Nanobody mutations against the UPF0310 protein SAMN04488554_3672

The target is the UPF0310 protein SAMN04488554_3672, from Actinomycetota, and the binder is a nanobody; residues are numbered sequentially along each chain.

Target sequence: MTYWVNTVCLDHARVGVREGIVQADHGKPDRLRRLARGDGIVLYSPRTSMRSGTPVQEFTALGHVTDEECYQVQLTATFHPWRRHVNWYRVDPAPVAGLRDRLSFVPEGRSWGMPFRRGLLTIPAADFATIARAMNSSPAMGWAARCRPNELEPRRSSGRRRTVRS
Starting nanobody sequence: EVQLAESGGGLVEPGGSLRLSCAASGRIFIIFEMGWGRQAPGKQRELVATITSDGSTEYVDSVKGRFTISRDNAKNTVYLQMNSLKPEDTAVYYCNALYVDGDLRLKYSWGQGTQVTVSS

Predicted structure:
Amino acid sequence: MTYWVNTVCLDHARVGVREGIVQADHGKPDRLRRLARGDGIVLYSPRTSMRSGTPVQEFTALGHVTDEECYQVQLTATFHPWRRHVNWYRVDPAPVAGLRDRLSFVPEGRSWGMPFRRGLLTIPAADFATIARAMNSSPAMGWAARCRPNELEPRRSSGRRRTVRS
Amino acid sequence: EVQLAESGGGLVEPGGSLRLSCAASGRIFIIFEMGWGRQAPGKQRELVATITSDGSTEYVDSVKGRFTISRDNAKNTVYLQMNSLKPEDTAVYYCNALYVDGDLRLKYSWGQGTQVTVSS
Repeated sequence: MTYWVNTVCLDHARVGVREGIVQADHGKPDRLRRLARGDGIVLYSPRTSMRSGTPVQEFTALGHVTDEECYQVQLTATFHPWRRHVNWYRVDPAPVAGLRDRLSFVPEGRSWGMPFRRGLLTIPAADFATIARAMNSSPAMGWAARCRPNELEPRRSSGRRRTVRS
Repeated sequence: EVQLAESGGGLVEPGGSLRLSCAASGRIFIIFEMGWGRQAPGKQRELVATITSDGSTEYVDSVKGRFTISRDNAKNTVYLQMNSLKPEDTAVYYCNALYVDGDLRLKYSWGQGTQVTVSS
């Protein structure tokens, strides 16, 4: 079992979780083909959107790859991205700032963001566990660690998500 | 609800050995990691040893060479073999697990603990 980090803006992370998928490299297949069924994957979101938006700098989704091969879809006449299927778990987001010094794949100092610029990379199992531990979800939504429980009510009546991507 | 049940604690003389066990039960989709922490009187809880689902292990420096963590995946059980015990190993030992429950919720949970006392 191999563990992966995929860098994606928060808006695209939310789409990926909703659709049960992961994309990389603007829809290219080559690195997605390296994912094996059962591999762990975590999404890192540096900002809310690709070209504009506000800083996020959080790990925003965590799951495992469920298929053997990548597949291609036609989203528009000119955009035919390749995808993998992922079973995304119910998690809380975790800021990278509190984790940087405990992640062996993240360099010290001002260059800490360089690994994430690769888009899709393998990480040690211990680093994946450190990230996953920080993303653990509780029934109380981790209220002590959150500043804004904004989605706590309206969606409870219909069984929806209300954490990292709500 | 997932429960962690520790056993195997007790009183032992310096230089002695104990083996701790912890079983995870309930609706579990996958376990990523199991481990042991300890809390000595008047001190904060510290991680002692961890083992991932692929068998990778880590230990705190003070127990390396003396403690061995192992797992039985079929039983969702983790073991801590503690050899060459010292008085400073006296603590309550807690099992922990990083897992996904039957509702696909990622959780990090601790057991209730088992007392280990090393004294002459």

The structures and binding effects described here were all computed; none was measured.

1. The first candidate carried L106M/Y108R, both in CDR3. Owing to this pair, the complex was predicted to weaken by a large margin, so the starting design remained the parent. In the parent, the binder's Leu106 sat against the target's Leu62, Val91, Ala132, Met135 and Asn136, while its backbone hydrogen-bonded with the backbones of Arg90 and Ser137. Met106 kept most of the side-chain contacts but lost Met135 and the backbone pairing. Binder Tyr108 had rested on the target's Arg133 and Asn136; Arg108 instead lay near Arg133 and touched Ala140. Placing one positive charge near another probably hurt, though the methionine may have contributed too.

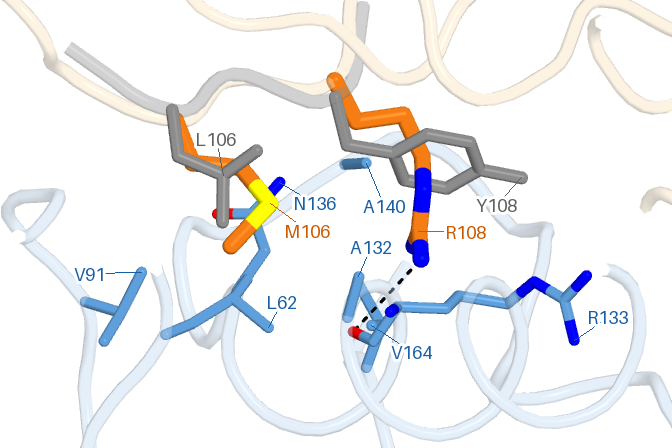
Close-up of L106M/Y108R, with the old side chains in gray, the new ones in orange and target residues including Leu62, Val91, Ala132, Arg133 and Asn136 in blue. Throughout, dashed lines are the polar contacts of just the one model drawn; the description keeps to bonds found in a majority of the models.

2. The next candidate combined E58K in CDR2 with K107R in CDR3. E58K/K107R in the binder, when compared with the parent, produced tighter predicted binding, and the pair was carried forward. The contacts explain little of this. Binder residue 58 only grazed the target's Ala126, as glutamate and as lysine alike. Lys107 had lightly touched the target's Asn136 and Ser137, and Arg107 added an equally light contact with Pro139. The pose also shifted, and neither mutation was tested alone.

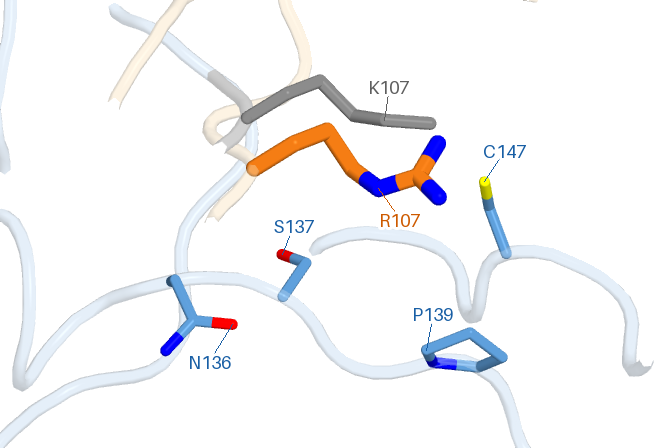
Close-up of K107R with the target's Asn136, Ser137, Pro139 and Cys147.

3. F29A in CDR1 was then paired with L106R in CDR3. Our model estimated that F29A/L106R greatly diminished binding, and the parent was kept. Binder Phe29 had lain against the target's His64 and Tyr89, and Leu106 had filled its mostly greasy site around Leu62, Val91, Ala132 and Met135. The candidate could not be placed on the target reliably, so its new contacts cannot be read. A likely reason is that alanine gave up an aromatic surface while arginine brought charge into a hydrophobic site, but the two effects cannot be separated.

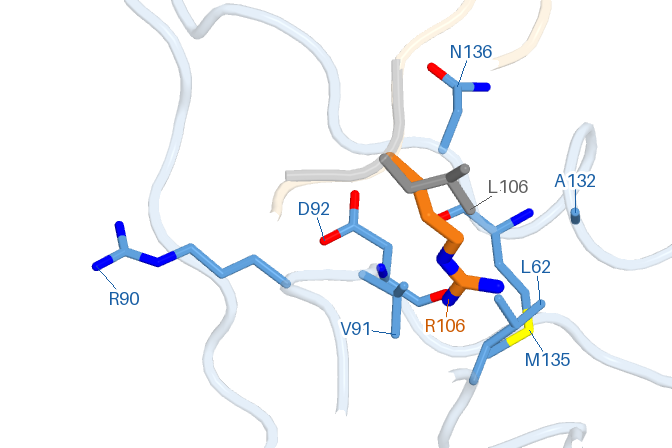
Close-up of L106R, laid onto the earlier design's pose, with the target's Leu62, Arg90, Val91, Ala132 and Met135.

4. F32I in CDR1 and D54E in CDR2 came next. Predicted binding with F32I/D54E improved, and both mutations joined the parent. Binder Phe32 had touched the target's Leu62, Tyr89 and Phe128; Ile32 settled on Phe128 and Ala129. Asp54 had only brushed Ala125, whereas Glu54 packed against the target's Met1 and Tyr3 and hydrogen-bonded to Tyr3. As the pose shifted, binder Arg45 gained Cys147, and Thr50 and Lys58 both reached Leu152, while Thr52 lost Ala125 and Leu106 lost Leu62. The longer acidic side chain may have helped by reaching Tyr3, although the share owed to each mutation is unknown.

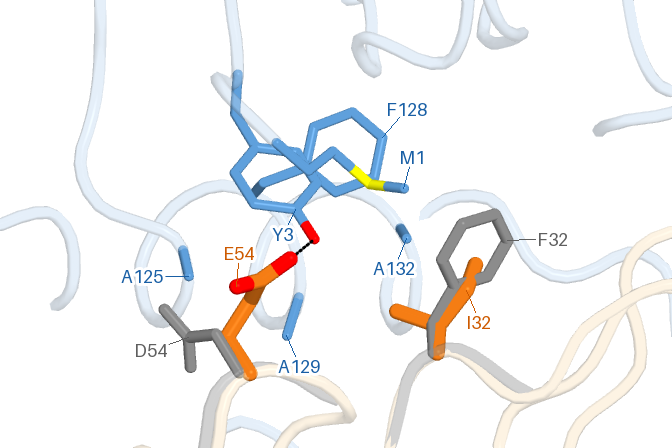
Close-up of F32I/D54E with the target's Met1, Tyr3, Ala125, Phe128 and Ala129.

5. Y108L in CDR3 was tried by itself. Owing to Y108L, the complex was predicted to strengthen, and leucine was carried forward. The direct contacts of residue 108 did not change: tyrosine and leucine both packed against the target's Arg133 and Asn136, and both made a backbone hydrogen bond to Ser138. The differences lay nearby, where binder Ile32 gained contact with Ala132 and binder Asn96 gained a hydrogen bond to Arg133. The smaller, nonpolar side chain perhaps let its neighbors fit better. Because the mutation stood alone, this predicted gain belongs to it.

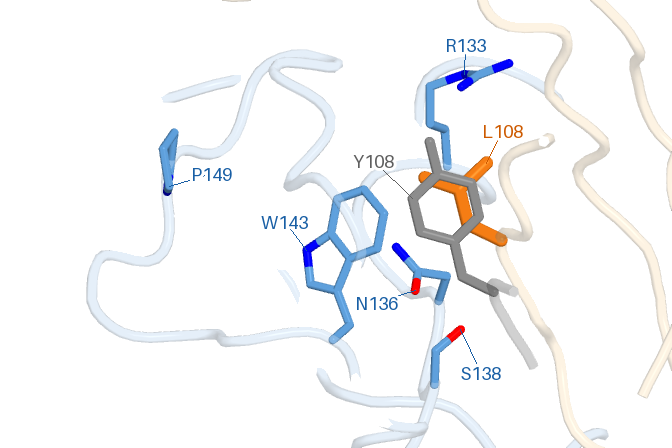
Close-up of Y108L with the target's Arg133, Asn136, Ser138, Trp143 and Pro149.

6. The following candidate paired V100M with R107L, both in CDR3. V100M/R107L in the binder, when compared with the parent, produced looser predicted binding, and the parent stood. Binder Val100 had packed on the target's Tyr89, but Met100 lay on Met1. Arg107 had lightly touched Asn136, Ser138 and Pro139, while Leu107 packed on Ala144. Each new side chain found a hydrophobic partner, yet the nanobody adopted a different pose. The contacts do not show which mutation was responsible.

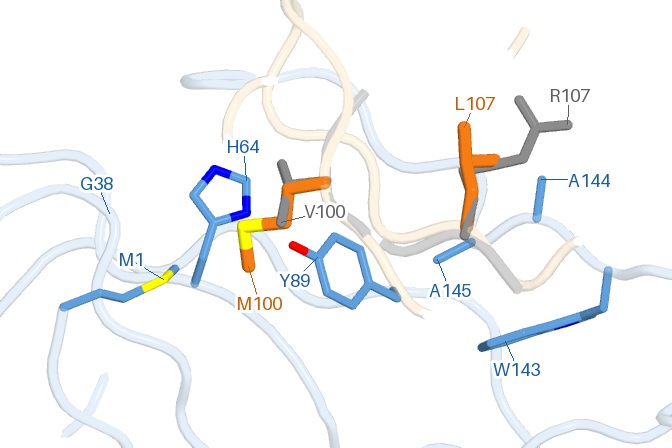
Close-up of V100M/R107L with the target's Met1, His64, Tyr89, Trp143 and Ala144.

7. I32T in CDR1 was joined with T52S in CDR2. Our model estimated that I32T/T52S diminished binding by a large margin, so neither was kept. Binder Ile32 had packed on the target's Phe128, Ala129 and Ala132; Thr32 held no lasting contact. Thr52 had only brushed Ala125, Ala126 and Ala129, and Ser52 lost even that. The main cost was probably at position 32, where a smaller, more polar side chain faced a hydrophobic patch.

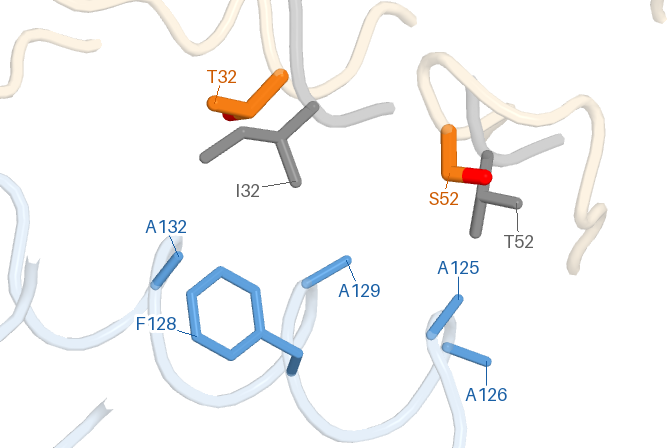
Close-up of I32T/T52S with the target's Ala125, Ala126, Phe128, Ala129 and Ala132.

8. Position 32 changed again in I32P, this time together with L108A in CDR3. Predicted binding with I32P/L108A worsened greatly, and the parent was retained. Binder Pro32 made no steady contact with the target, losing Phe128, Ala129 and Ala132. Ala108 no longer packed on Arg133 and Asn136, and its backbone hydrogen bond moved from Ser138 to Asn136. Binder Arg45 also lost Trp143, and Arg105 lost its hydrogen bond to Ser137. Alanine is probably too small to replace leucine's packing, but proline's effect cannot be separated from it.

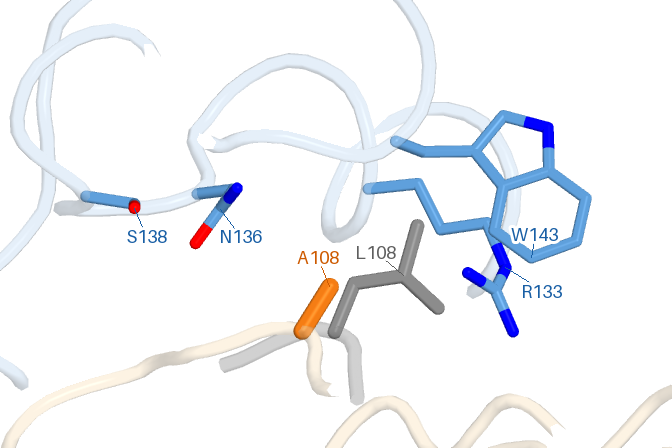
Close-up of L108A with the target's Arg133, Asn136, Ser138 and Trp143.

9. Two aromatic residues were introduced together: E33F in CDR1 and T50Y in CDR2. Owing to E33F/T50Y, the complex was predicted to weaken greatly, and the parent was unchanged. Binder Glu33 had packed on the target's Ala129 and formed a salt bridge with Arg133. Phe33 still touched both residues but could not offer the charge. Tyr50 gained packing on Ala129 and a hydrogen bond to the backbone of Ala126, while contacts from binder Ile32, Lys58 and Asn96 were lost. Loss of the salt bridge is a plausible cause, though the bulkier Tyr50 may also have contributed.

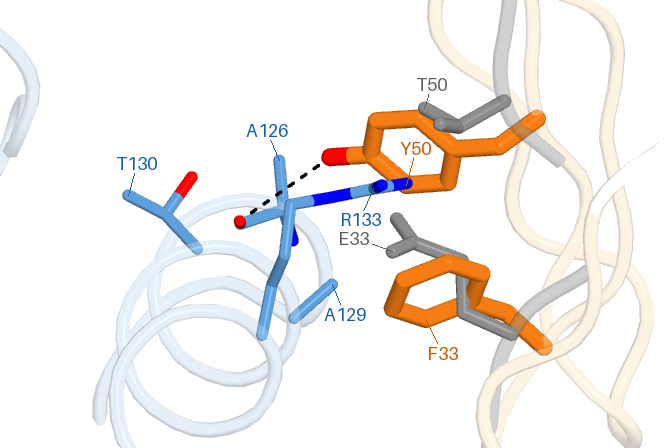
Close-up of E33F/T50Y with the target's Ala126, Ala129, Thr130 and Arg133.

10. E54S in CDR2 and L108K in CDR3 were tested as a pair. E54S/L108K in the binder, when compared with the parent, produced much looser predicted binding, and was dropped. Binder Glu54 had packed on and hydrogen-bonded to the target's Tyr3, while Leu108 had lain on Arg133 and Asn136. No trustworthy placement emerged for the candidate, so the replacement contacts are unknown. Serine is shorter than glutamate, and lysine would bring positive charge toward Arg133; either could plausibly have hurt.

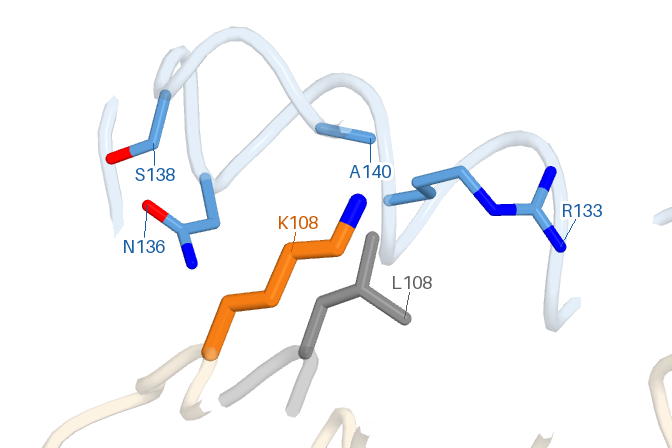
Close-up of L108K with the target's Arg133, Asn136, Ser138 and Ala140.

11. In CDR3, V100Y was combined with R105L. Our model estimated that V100Y/R105L strongly diminished binding, and the parent was kept. Binder Tyr100 left Tyr89 for the target's Met1 and His64 and hydrogen-bonded to the backbones of Gly38 and Gly40. Arg105 had packed on Arg90 and Ser137 and hydrogen-bonded to Ser137, despite the like charge of Arg90; Leu105 only skimmed His64, Asn87 and Tyr89. The pose was a different one. Leucine cannot supply arginine's side-chain hydrogen bonding, which may be part of the reason.

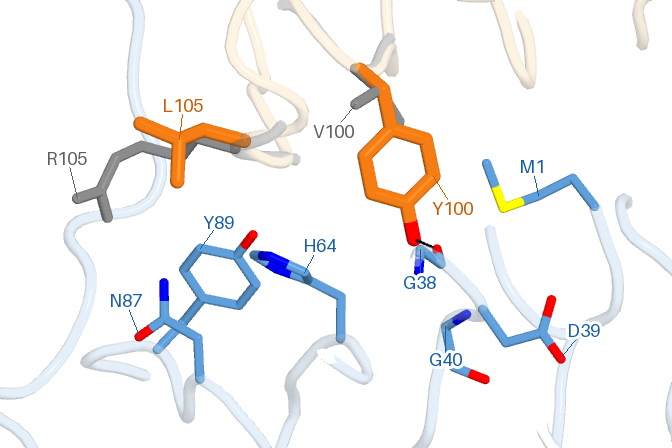
Close-up of V100Y/R105L with the target's Met1, Gly38, Gly40, His64 and Tyr89.

12. L106I was paired with L108Y, which restored the starting residue at position 108. Predicted binding with L106I/L108Y worsened, and the parent stayed in place. Binder Ile106 kept its backbone pairing with Arg90 and Ser137, exchanging the target's Met135 for Tyr89. Tyr108 still packed on Arg133 and Asn136 but lost the backbone hydrogen bond to Ser138. Binder Leu98 gained Ala129, while Ile32, Lys58 and Asn96 lost contacts with Ala132, Thr130 and Arg133. The decline fits the earlier predicted preference for leucine over tyrosine at 108, though Ile106 may have played a part.

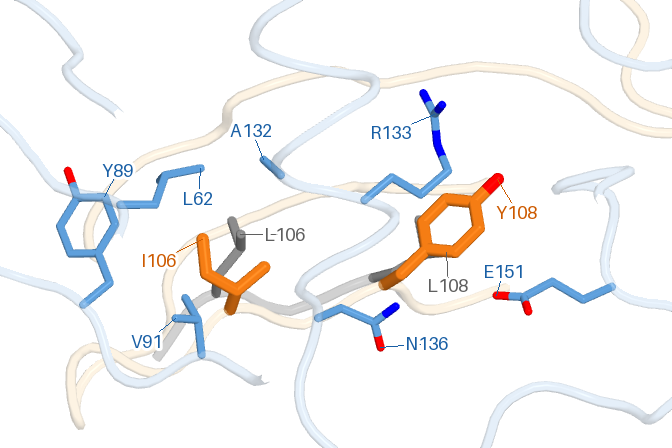
Close-up of L106I/L108Y with the target's Tyr89, Val91, Ala132, Arg133 and Asn136.

13. Two neighboring CDR3 residues became tyrosine in R105Y/L106Y. Owing to this double mutation, the complex was predicted to weaken greatly, and it was not adopted. Binder Tyr105 packed on the target's His64, Tyr89 and Cys147, and Tyr106 reached Tyr3, Gly40, His64, Tyr89 and Phe128, with hydrogen bonds to Gly38, Gly40 and Tyr89. These contacts belonged to a different pose, without the parent's links from 105 and 106 to Arg90 and Ser137. Tyrosine is probably too bulky for leucine's site at 106, but the paired change leaves that uncertain.

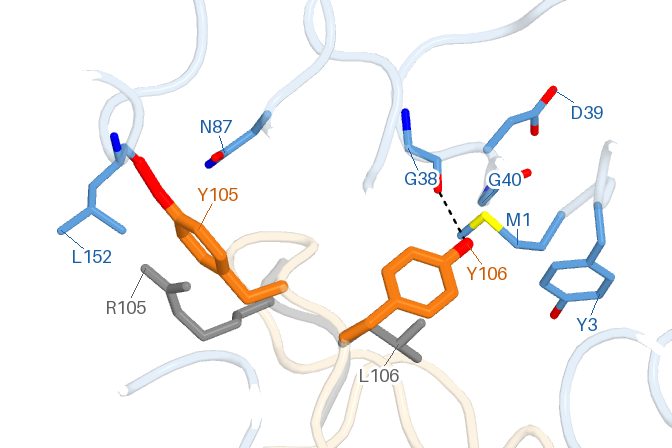
Close-up of R105Y/L106Y with the target's Met1, Tyr3, Gly38, Gly40 and Asn87.

14. L106V tested position 106 alone. L106V in the binder, when compared with the parent, produced roughly equivalent predicted binding, so leucine was retained. Binder Val106 kept the target's Val91 and Asn136 and the backbone pairing with Arg90 and Ser137. It lost Ala132 and Met135 but gained Tyr89, while binder Arg45 lost Trp143. Valine is smaller but equally nonpolar, which may be why the change was tolerated.

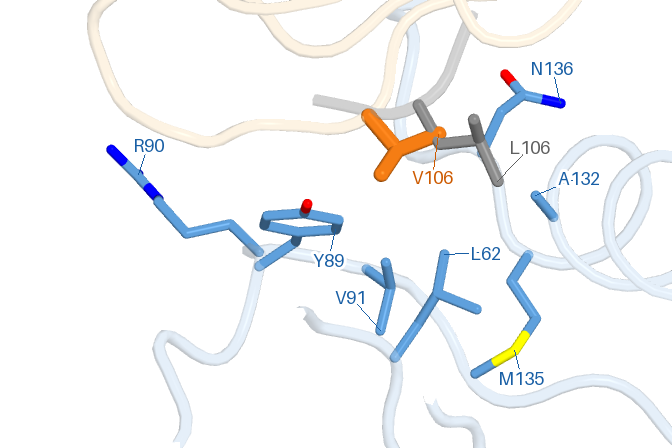
Close-up of L106V with the target's Tyr89, Arg90, Val91, Ala132 and Met135.

15. L104K, also in CDR3, was tested alone. Our model estimated that L104K left binding about the same, and the parent was not replaced. Binder residue 104 kept its backbone-to-backbone hydrogen bond with the target's Arg90, and Lys104 added packing on Asn87. The pose shifted slightly in its contacts elsewhere: binder Gln39 gained Pro149 and Arg45 lost Trp143. Since the bond at 104 is made by the backbone, the side chain may matter less there.

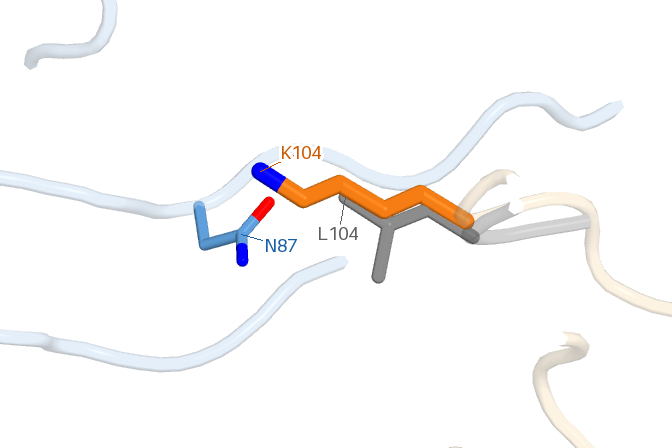
Close-up of L104K with the target's Asn87.

The best design overall was the parent established by Y108L. It carried F32I, D54E, E58K, K107R and Y108L, and was predicted to bind far better than the starting nanobody.

Final nanobody sequence: EVQLAESGGGLVEPGGSLRLSCAASGRIFIIIEMGWGRQAPGKQRELVATITSEGSTKYVDSVKGRFTISRDNAKNTVYLQMNSLKPEDTAVYYCNALYVDGDLRLRLSWGQGTQVTVSS

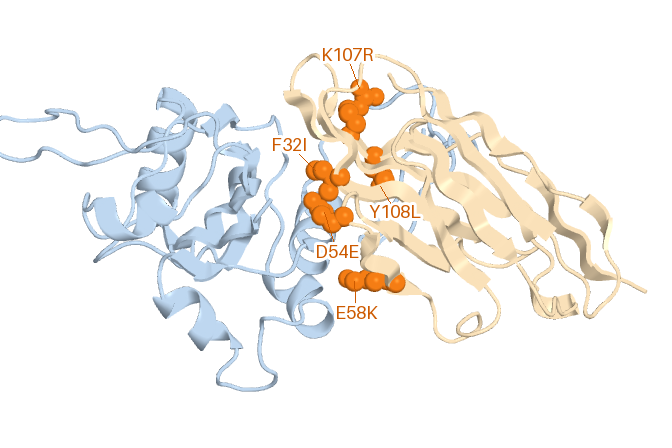
The whole final complex, with the target in pale blue, the binder in pale orange and the side chains that differ from the start as orange spheres.

What this target wants from a binder, as far as the predictions show, is a nonpolar CDR3 core framed by well-placed polar contacts. At binder position 106, they favor a medium-sized aliphatic residue: leucine and valine scored alike, while the arginine and tyrosine versions fared much worse, though always alongside another mutation. At 108, leucine was favored over tyrosine, and pairs containing alanine, lysine or arginine there did poorly. At 32, isoleucine suits the patch formed by the target's Phe128, Ala129 and Ala132; threonine and proline lost it.

Around this core, the predictions favor keeping Glu33 opposite the target's Arg133, Glu54 within reach of Tyr3, and Arg105 hydrogen-bonded to Ser137. Lys58, which can hydrogen-bond to Thr130, and Arg107 belong to the best design, but their separate value is unproven. Phe29 and Val100 also seem worth keeping, though they too were changed only in pairs. Position 104 appears more permissive, accepting leucine or lysine. The main things to avoid are added positive charge near Arg133, polar or undersized side chains against the hydrophobic patch, and bulky replacements in CDR3 that coincide with a different pose.